User: The target is Rpo7, a subunit of DNA-directed RNA polymerase from Sulfolobales: MFKLVRAKGIVRIPPEYFGQSVDEIAIKILRQEYQEKLIKDIGVVLGIVNAKASEEGFIIFGDGATYHEVEFDMLVYTPIIHEVIEGEVSQVDNYGVYVNMGPVDGLVHISQITDDNLKFDSNRGILIGEKSKKSIQKGDRVRAMIISASMSSGRLPRIALTMKQPYLGKIEWINQEIAKASK
The starting binder is a nanobody: QVQLVESGGGLVQAGGSLRLSCAASRRDSSLYIMAWFRQAPGKEREFVAKIDLFDGKTTYGDSVKGRFTISRDKGKNTVYLQMDSLKPEDTAVYYCAATLFPDTDTSPSDYKYWGQGTQVTVSS

Folding the sequences together gives this model.
Amino acid sequence: MFKLVRAKGIVRIPPEYFGQSVDEIAIKILRQEYQEKLIKDIGVVLGIVNAKASEEGFIIFGDGATYHEVEFDMLVYTPIIHEVIEGEVSQVDNYGVYVNMGPVDGLVHISQITDDNLKFDSNRGILIGEKSKKSIQKGDRVRAMIISASMSSGRLPRIALTMKQPYLGKIEWINQEIAKASK
Amino acid sequence: QVQLVESGGGLVQAGGSLRLSCAASRRDSSLYIMAWFRQAPGKEREFVAKIDLFDGKTTYGDSVKGRFTISRDKGKNTVYLQMDSLKPEDTAVYYCAATLFPDTDTSPSDYKYWGQGTQVTVSS
């Protein structure tokens, strides 16, 4: 889930940036601090927008930099358990597949892809069902559900997905089942 | 949702041995790694050992390397910790932990599922 979060903070602007727009420098510093990082209870920061720094800064004894109060907006992504996503397979391994969800990647364990027994073909970089002969590979479009998220501060979240429910899986497989049922 | 149950803790003399076990309650769980941690009174939780459930690779904390052995029961989500040459410093509550992610490190914050713990006491 994407949301816009309003925040306040203090930005230290070093002397090397003096003479430049305080708002422009503040947003650069905030991006370095927050962008692509997880904030506990908020989510993954995708971007910093609409930064307004105080016109007057304050100084701290022994530091040549100015300190400014800043209001800013963060665009964040928060993984929601049981949310259905669509994405593209970015990597295939013997233990499962990674799915590019847009803001982050998620992992589908090999047991969560299908009911069939999957084998990894390392030469082709694909997983193939022993009975169905259905395959999944990098670039495939898939629909999956979030079953778990690990949310440690200062790092990207780790998201576990499943494709082992009705109308989840490789989009090609889903369309085949829909066409079959509409007969 | 994984439930972990430890067993095998108790009182043992220095130089002795104990074997801990941990069973995961779900048969079809998507676990990649199971691990042991321990916590002595007044200390932070310390990594002891982990085992990769796909390739069997083991990793040990420096304080237990050469004395402790982690292993698993094939076909089950059950792991064991064989503790040999026990020292009074090994006295702690031992916790089983598990994760759904294959690249999980040795930090407690990387593990989502935890057992209730089992007490190990080593007397001199």
Where do they meet?

Advisor: On a patch of target strands and loops. The binder's Tyr32, Phe54 and Pro102 gather around target Tyr95, with Leu107 and His109 alongside. Binder Phe101, in CDR3, lies against target Arg158, Ile159 and Ala160, while binder Asp110 forms a salt bridge with target Arg155. Numbering is sequential along each chain, with no antibody scheme. All structures and binding changes here are computed, not measured, and reflect how a structure prediction rates each variant's interface.

User: What do Thr104Ser and Ser109Glu, both in the binder's CDR3, do in the first trial?

Advisor: Predicted affinity rises, and this variant becomes the parent sequence. Ser104 keeps threonine's hydrogen bond to target Arg158, and Glu109 only grazes the target. Elsewhere, binder Asp110 gains a salt bridge with Arg158 and binder Leu31 a backbone hydrogen bond to target His109, while binder Tyr32 loses its bond to the Tyr95 backbone. Added negative charge may suit this arginine-bearing patch, but neither mutation is tested alone.

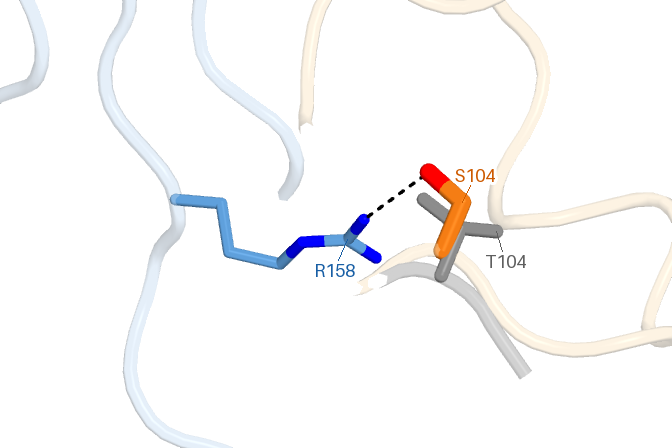
Thr104Ser beside target Arg158, with the old side chain gray, the new one orange and target residues blue. These views use one predicted model apiece and draw its polar contacts as dashes; a bond that most other predictions lack is treated as absent in the text.

User: What about Phe101Ile with Ser104Thr?

Advisor: The modelled interface deteriorates sharply, and the binder has no reliable placement. In the parent sequence, Phe101 covers target Ser150 and Arg158 through Ala160, which a smaller, branched isoleucine may do poorly. Since the starting design docks with Thr104, the lost ring is the likelier cause.

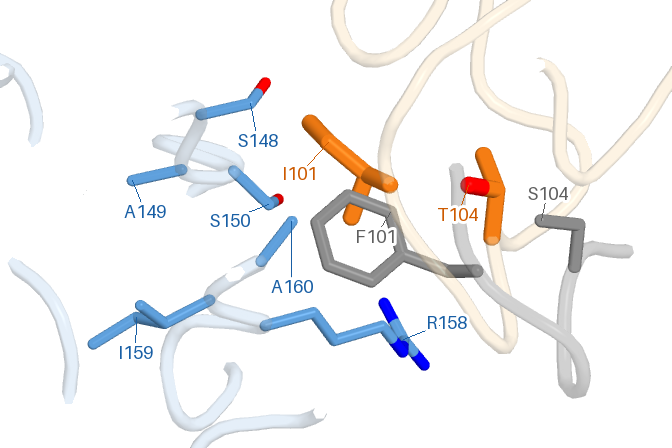
Phe101Ile and Ser104Thr with target Ser148 to Ser150 and Arg158 to Ala160.

User: And Ser30Thr with Glu109Thr?

Advisor: The predicted effect is strongly negative, with no dependable pose. Ser30, in CDR1, rests against target His109 and Gln112, where an extra methyl group might fit badly. The other mutation removes a negative charge at the edge of the interface. Either could be responsible.

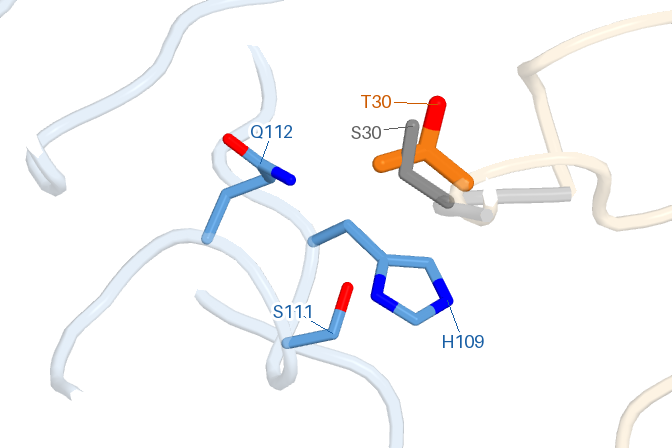
Ser30Thr near target His109, Ser111 and Gln112.

User: How does the parent sequence take Ser30Asn and Phe54Gly?

Advisor: This pair is predicted to weaken binding greatly, and the docking becomes uncertain. Phe54, in CDR2, lies against target Tyr95, His109 and Ile110, and glycine has no side chain to replace it. Asparagine also adds bulk beside His109, so the causes cannot be separated.

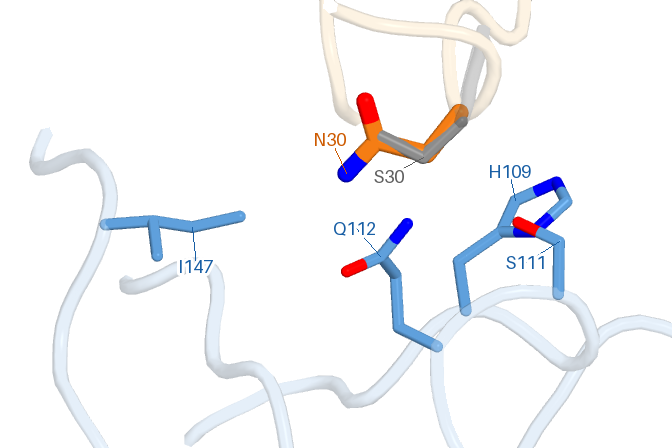
Ser30Asn with target His109, Ser111, Gln112 and Ile147.

User: Next come Leu31Ala and Phe54Ser.

Advisor: They are computed to be highly unfavorable, again without a trustworthy pose. Binder Leu31 bonds to target His109 through its backbone, which alanine could also do, though the leucine may help shape CDR1. Small, polar serine probably cannot replace the hydrophobic contact of Phe54 with target Tyr95.

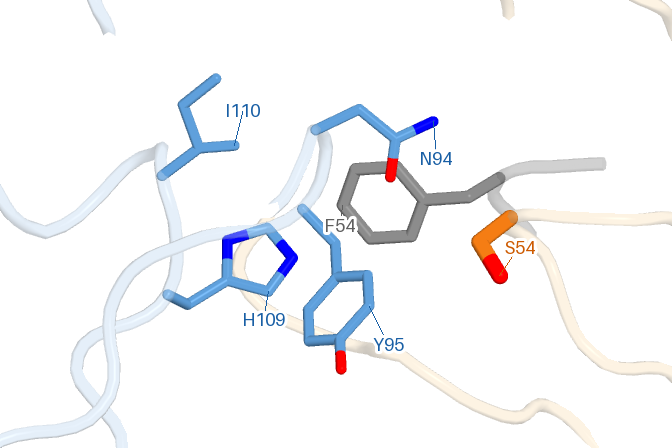
Phe54Ser facing target Asn94, Tyr95, His109 and Ile110.

User: What happens with Leu100Ile and Glu109Asp?

Advisor: Predicted affinity falls, and the binder's position is uncertain. Leu100, in CDR3, sits against target Ala160, and isoleucine branches closer to the backbone, which may spoil the fit. Aspartate keeps the charge at binder position 109 but shortens its reach. The individual effects are unknown.

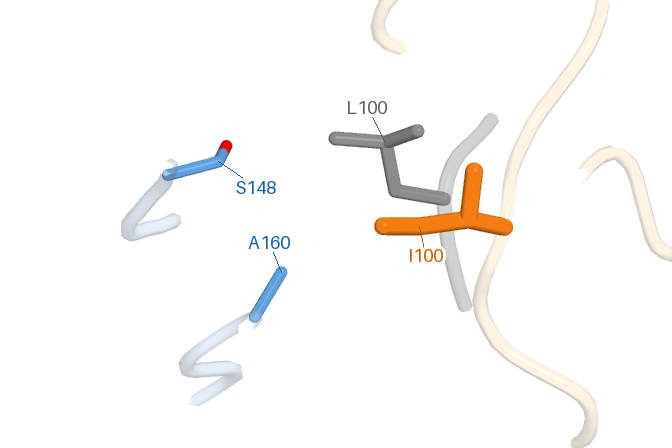
Leu100Ile beside target Ser148 and Ala160.

User: And Ser30Pro together with Asp52Leu?

Advisor: The modelled interface improves, and both mutations enter the parent sequence. Pro30 touches target His109 and Gln112 as serine does, and CDR2 position 52 has no consistent target contact with either residue. Binder Tyr32 regains its hydrogen bond to the Tyr95 backbone, while Leu31 loses its bond and Phe54 leaves target His109 and Ile110. Proline may stiffen CDR1 in a useful shape, but Leu52 could also act indirectly.

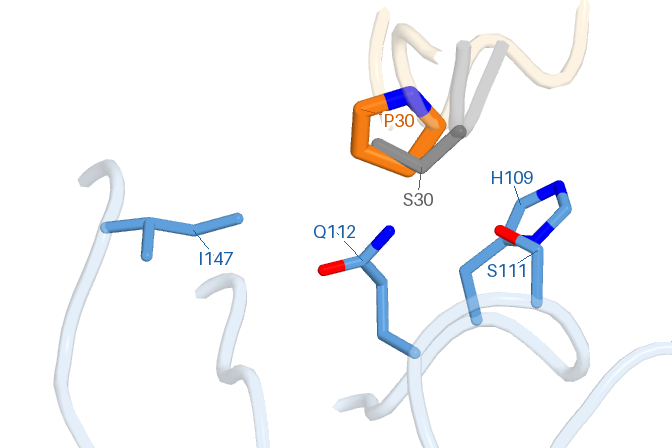
Ser30Pro near target His109, Ser111, Gln112 and Ile147.

User: What do Pro30Gln and Phe101Asp do to that sequence?

Advisor: Predicted affinity falls steeply, and no convincing pose emerges. Glutamine gives up proline's rigidity beside target His109 and Gln112. Aspartate might seem a partner for target Arg158, but Phe101 also lies over Ile159 and Ala160, where burying a charge is probably costly.

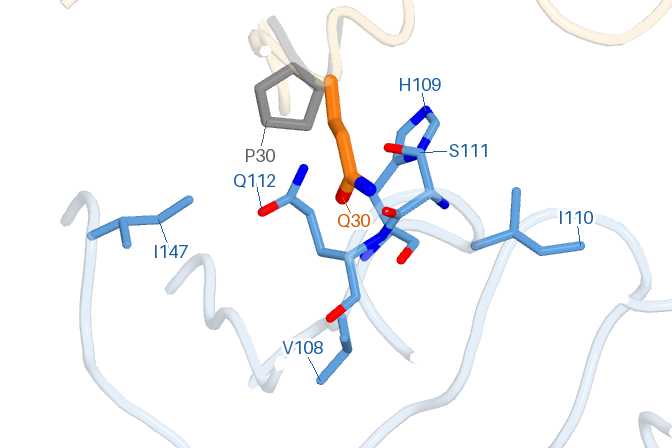
Pro30Gln laid onto the earlier design's pose, with target Val108 to Gln112 and Ile147.

User: How about Phe54Leu with Phe101Trp?

Advisor: The predicted effect is negative. Leu54 keeps phenylalanine's contacts with target Asn94 and Tyr95. Trp101 still meets target Arg158 and Ile159, but trades Ala160 for Leu107. The larger ring seems to sit differently, which may account for the decline, though both mutations are in play.

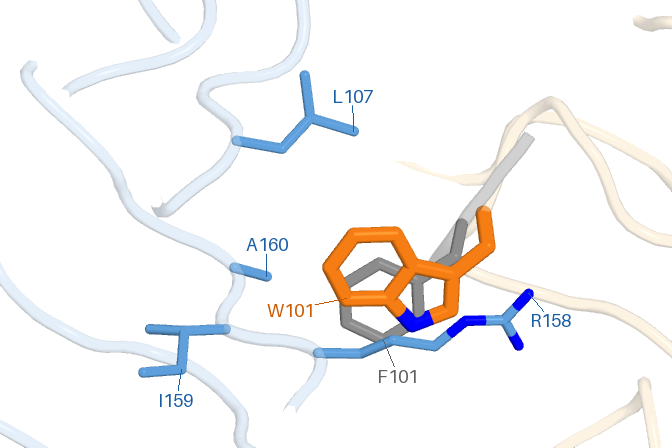
Phe101Trp among target Leu107, Arg158, Ile159 and Ala160.

User: And Phe54Leu with Lys112Glu?

Advisor: This combination is predicted to strengthen binding and becomes the parent sequence. Leu54 stays against target Tyr95, though no longer Asn94. In CDR3, lysine's hydrogen bond to target Ser148 gives way to a salt bridge from Glu112 to Arg158, and binder Asp110 gains a backbone hydrogen bond to that arginine. Replacing a positive charge with a negative one there plausibly drives the gain. The result also suggests that leucine is tolerated, pointing to tryptophan as the previous trial's problem.

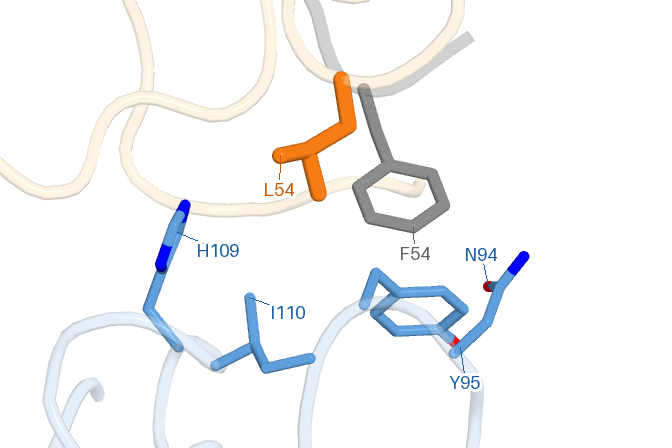
Phe54Leu with target Asn94, Tyr95, His109 and Ile110.

User: What follows from Pro30Asn and Leu100Ile?

Advisor: The modelled interface deteriorates markedly. Asn30 still touches target His109 and Gln112, Ile100 still touches Ala160, and binder Leu54 picks up Asn94. However, binder Tyr32 loses its hydrogen bond to the Tyr95 backbone and its packing against target Leu107 and His109. Either mutation may dislodge this neighboring side chain while keeping its own contacts.

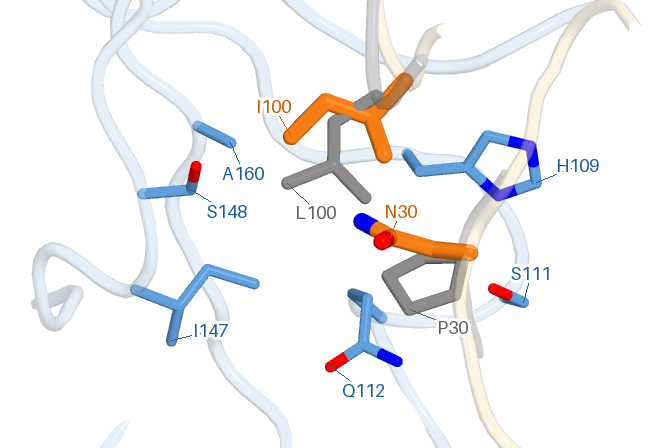
Pro30Asn and Leu100Ile with target His109, Ser111, Gln112, Ile147, Ser148 and Ala160.

User: What about Leu54Gly and Glu112Asp?

Advisor: Together they are computed to be very unfavorable. Gly54 loses the contact with target Tyr95, and Asp112 only brushes target Ser150 and Arg158, without glutamate's salt bridge. Aspartate has the same charge but is one carbon shorter, so reach appears to matter. Both losses may contribute.

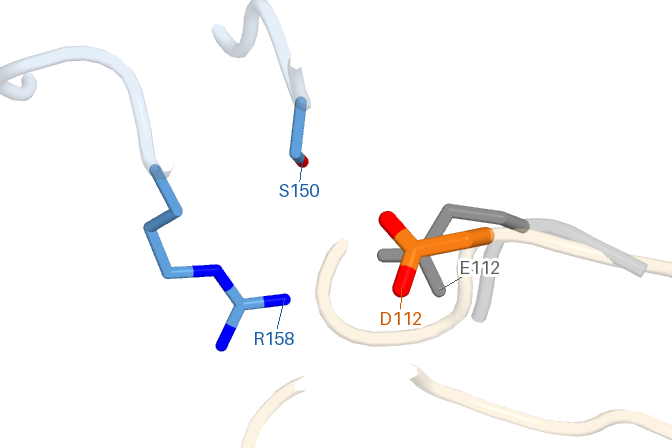
Glu112Asp near target Ser150 and Arg158.

User: And restoring two starting residues with Pro30Ser and Ser104Thr?

Advisor: Predicted affinity falls. Ser30 keeps target His109 but loses Gln112, which now accepts or donates a hydrogen bond with binder Asp28. Thr104 bonds to target Arg158 just as serine does. The decline fits a preference for proline at 30, serine at 104, or both.

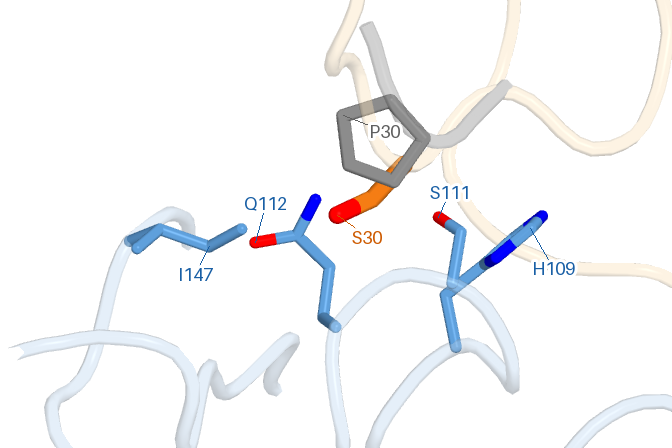
Pro30Ser beside target His109, Ser111, Gln112 and Ile147.

User: How does Pro30Asn fare with Ser107Asp?

Advisor: The pair is predicted to weaken binding. Asn30 retains proline's contacts with target His109 and Gln112, and binder position 107, in CDR3, makes no lasting contact before or after, so the contacts do not explain the result. The drop is smaller than with Pro30Asn and Leu100Ile, hinting that isoleucine adds to the harm there.

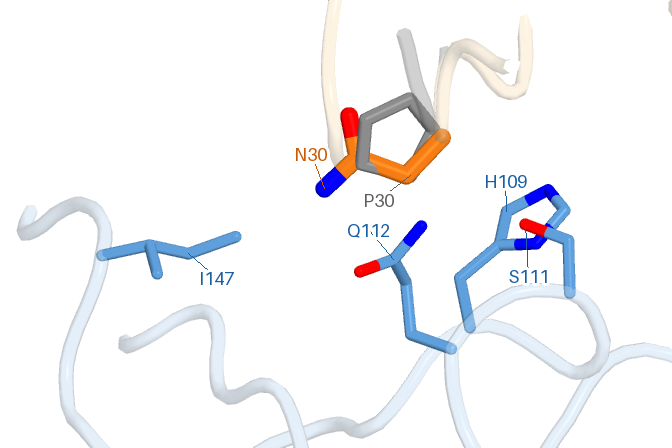
Pro30Asn with target His109, Ser111, Gln112 and Ile147.

User: And Phe101Leu with Asp103Gly?

Advisor: The predicted effect is severely negative, and the binder finds no settled pose. Leucine lacks the flat ring that covers target Arg158 through Ala160. Glycine removes binder Asp103's salt bridge with Arg158 and may also loosen CDR3. Either could undo the interface.

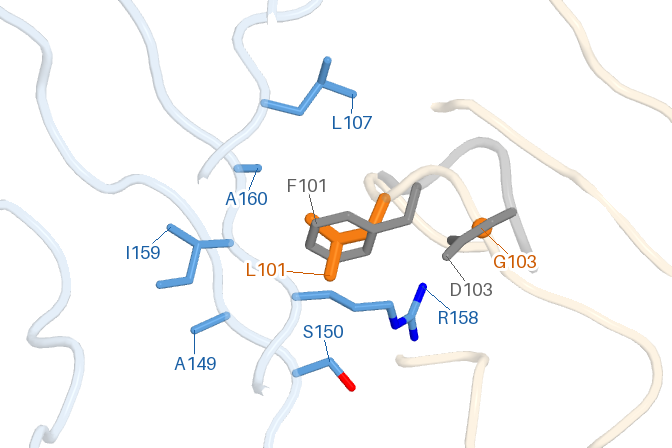
Phe101Leu and Asp103Gly with target Leu107, Ala149, Ser150 and Arg158 to Ala160.

User: Which design comes out best overall?

Advisor: The parent sequence formed in the tenth trial, carrying Ser30Pro, Asp52Leu, Phe54Leu, Thr104Ser, Ser109Glu and Lys112Glu. Its predicted binding is much stronger than the starting design's, and its interface is modelled with confidence.
Its sequence is: QVQLVESGGGLVQAGGSLRLSCAASRRDSPLYIMAWFRQAPGKEREFVAKILLLDGKTTYGDSVKGRFTISRDKGKNTVYLQMDSLKPEDTAVYYCAATLFPDSDTSPEDYEYWGQGTQVTVSS

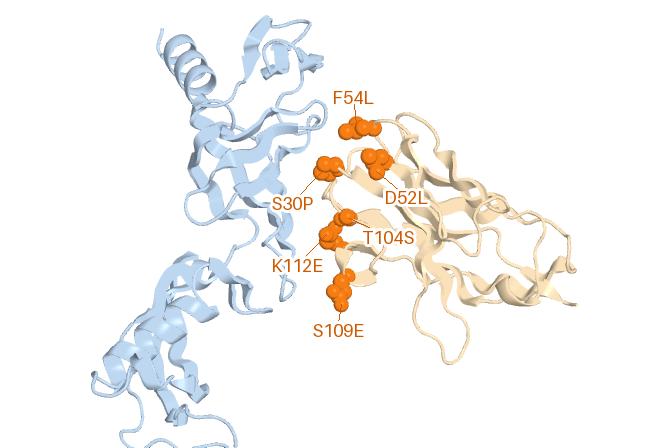
The final complex, with the target pale blue, the binder pale orange and side chains that differ from the start as orange spheres.

User: So what does this target want from a binder?

Advisor: The predictions favor acidic and polar groups around the target's arginines. Binder Asp103 and Glu112 form salt bridges with Arg158, and Ser104 hydrogen-bonds to it. Binder Asp110 pairs with Arg155 and makes a backbone hydrogen bond to Arg158.

Beside these, they favor well-fitted nonpolar and aromatic side chains: binder Phe101 over target Arg158 through Ala160, Leu100 against Ala160, Pro102 against Tyr95 and Leu107, and leucine or phenylalanine at 54 against Tyr95. In CDR1, they favor Pro30 beside target His109 and Gln112, Leu31 bonding to His109 through its backbone, and Tyr32 packing against Tyr95, Leu107 and His109 while bonding to the Tyr95 backbone.

They disfavor replacing binder Phe101 or Pro30, glycine or serine at 54, isoleucine at 100, and shortening the acidic side chains at 103 or 112. Because every trial pairs two mutations, these preferences for single positions remain inferences.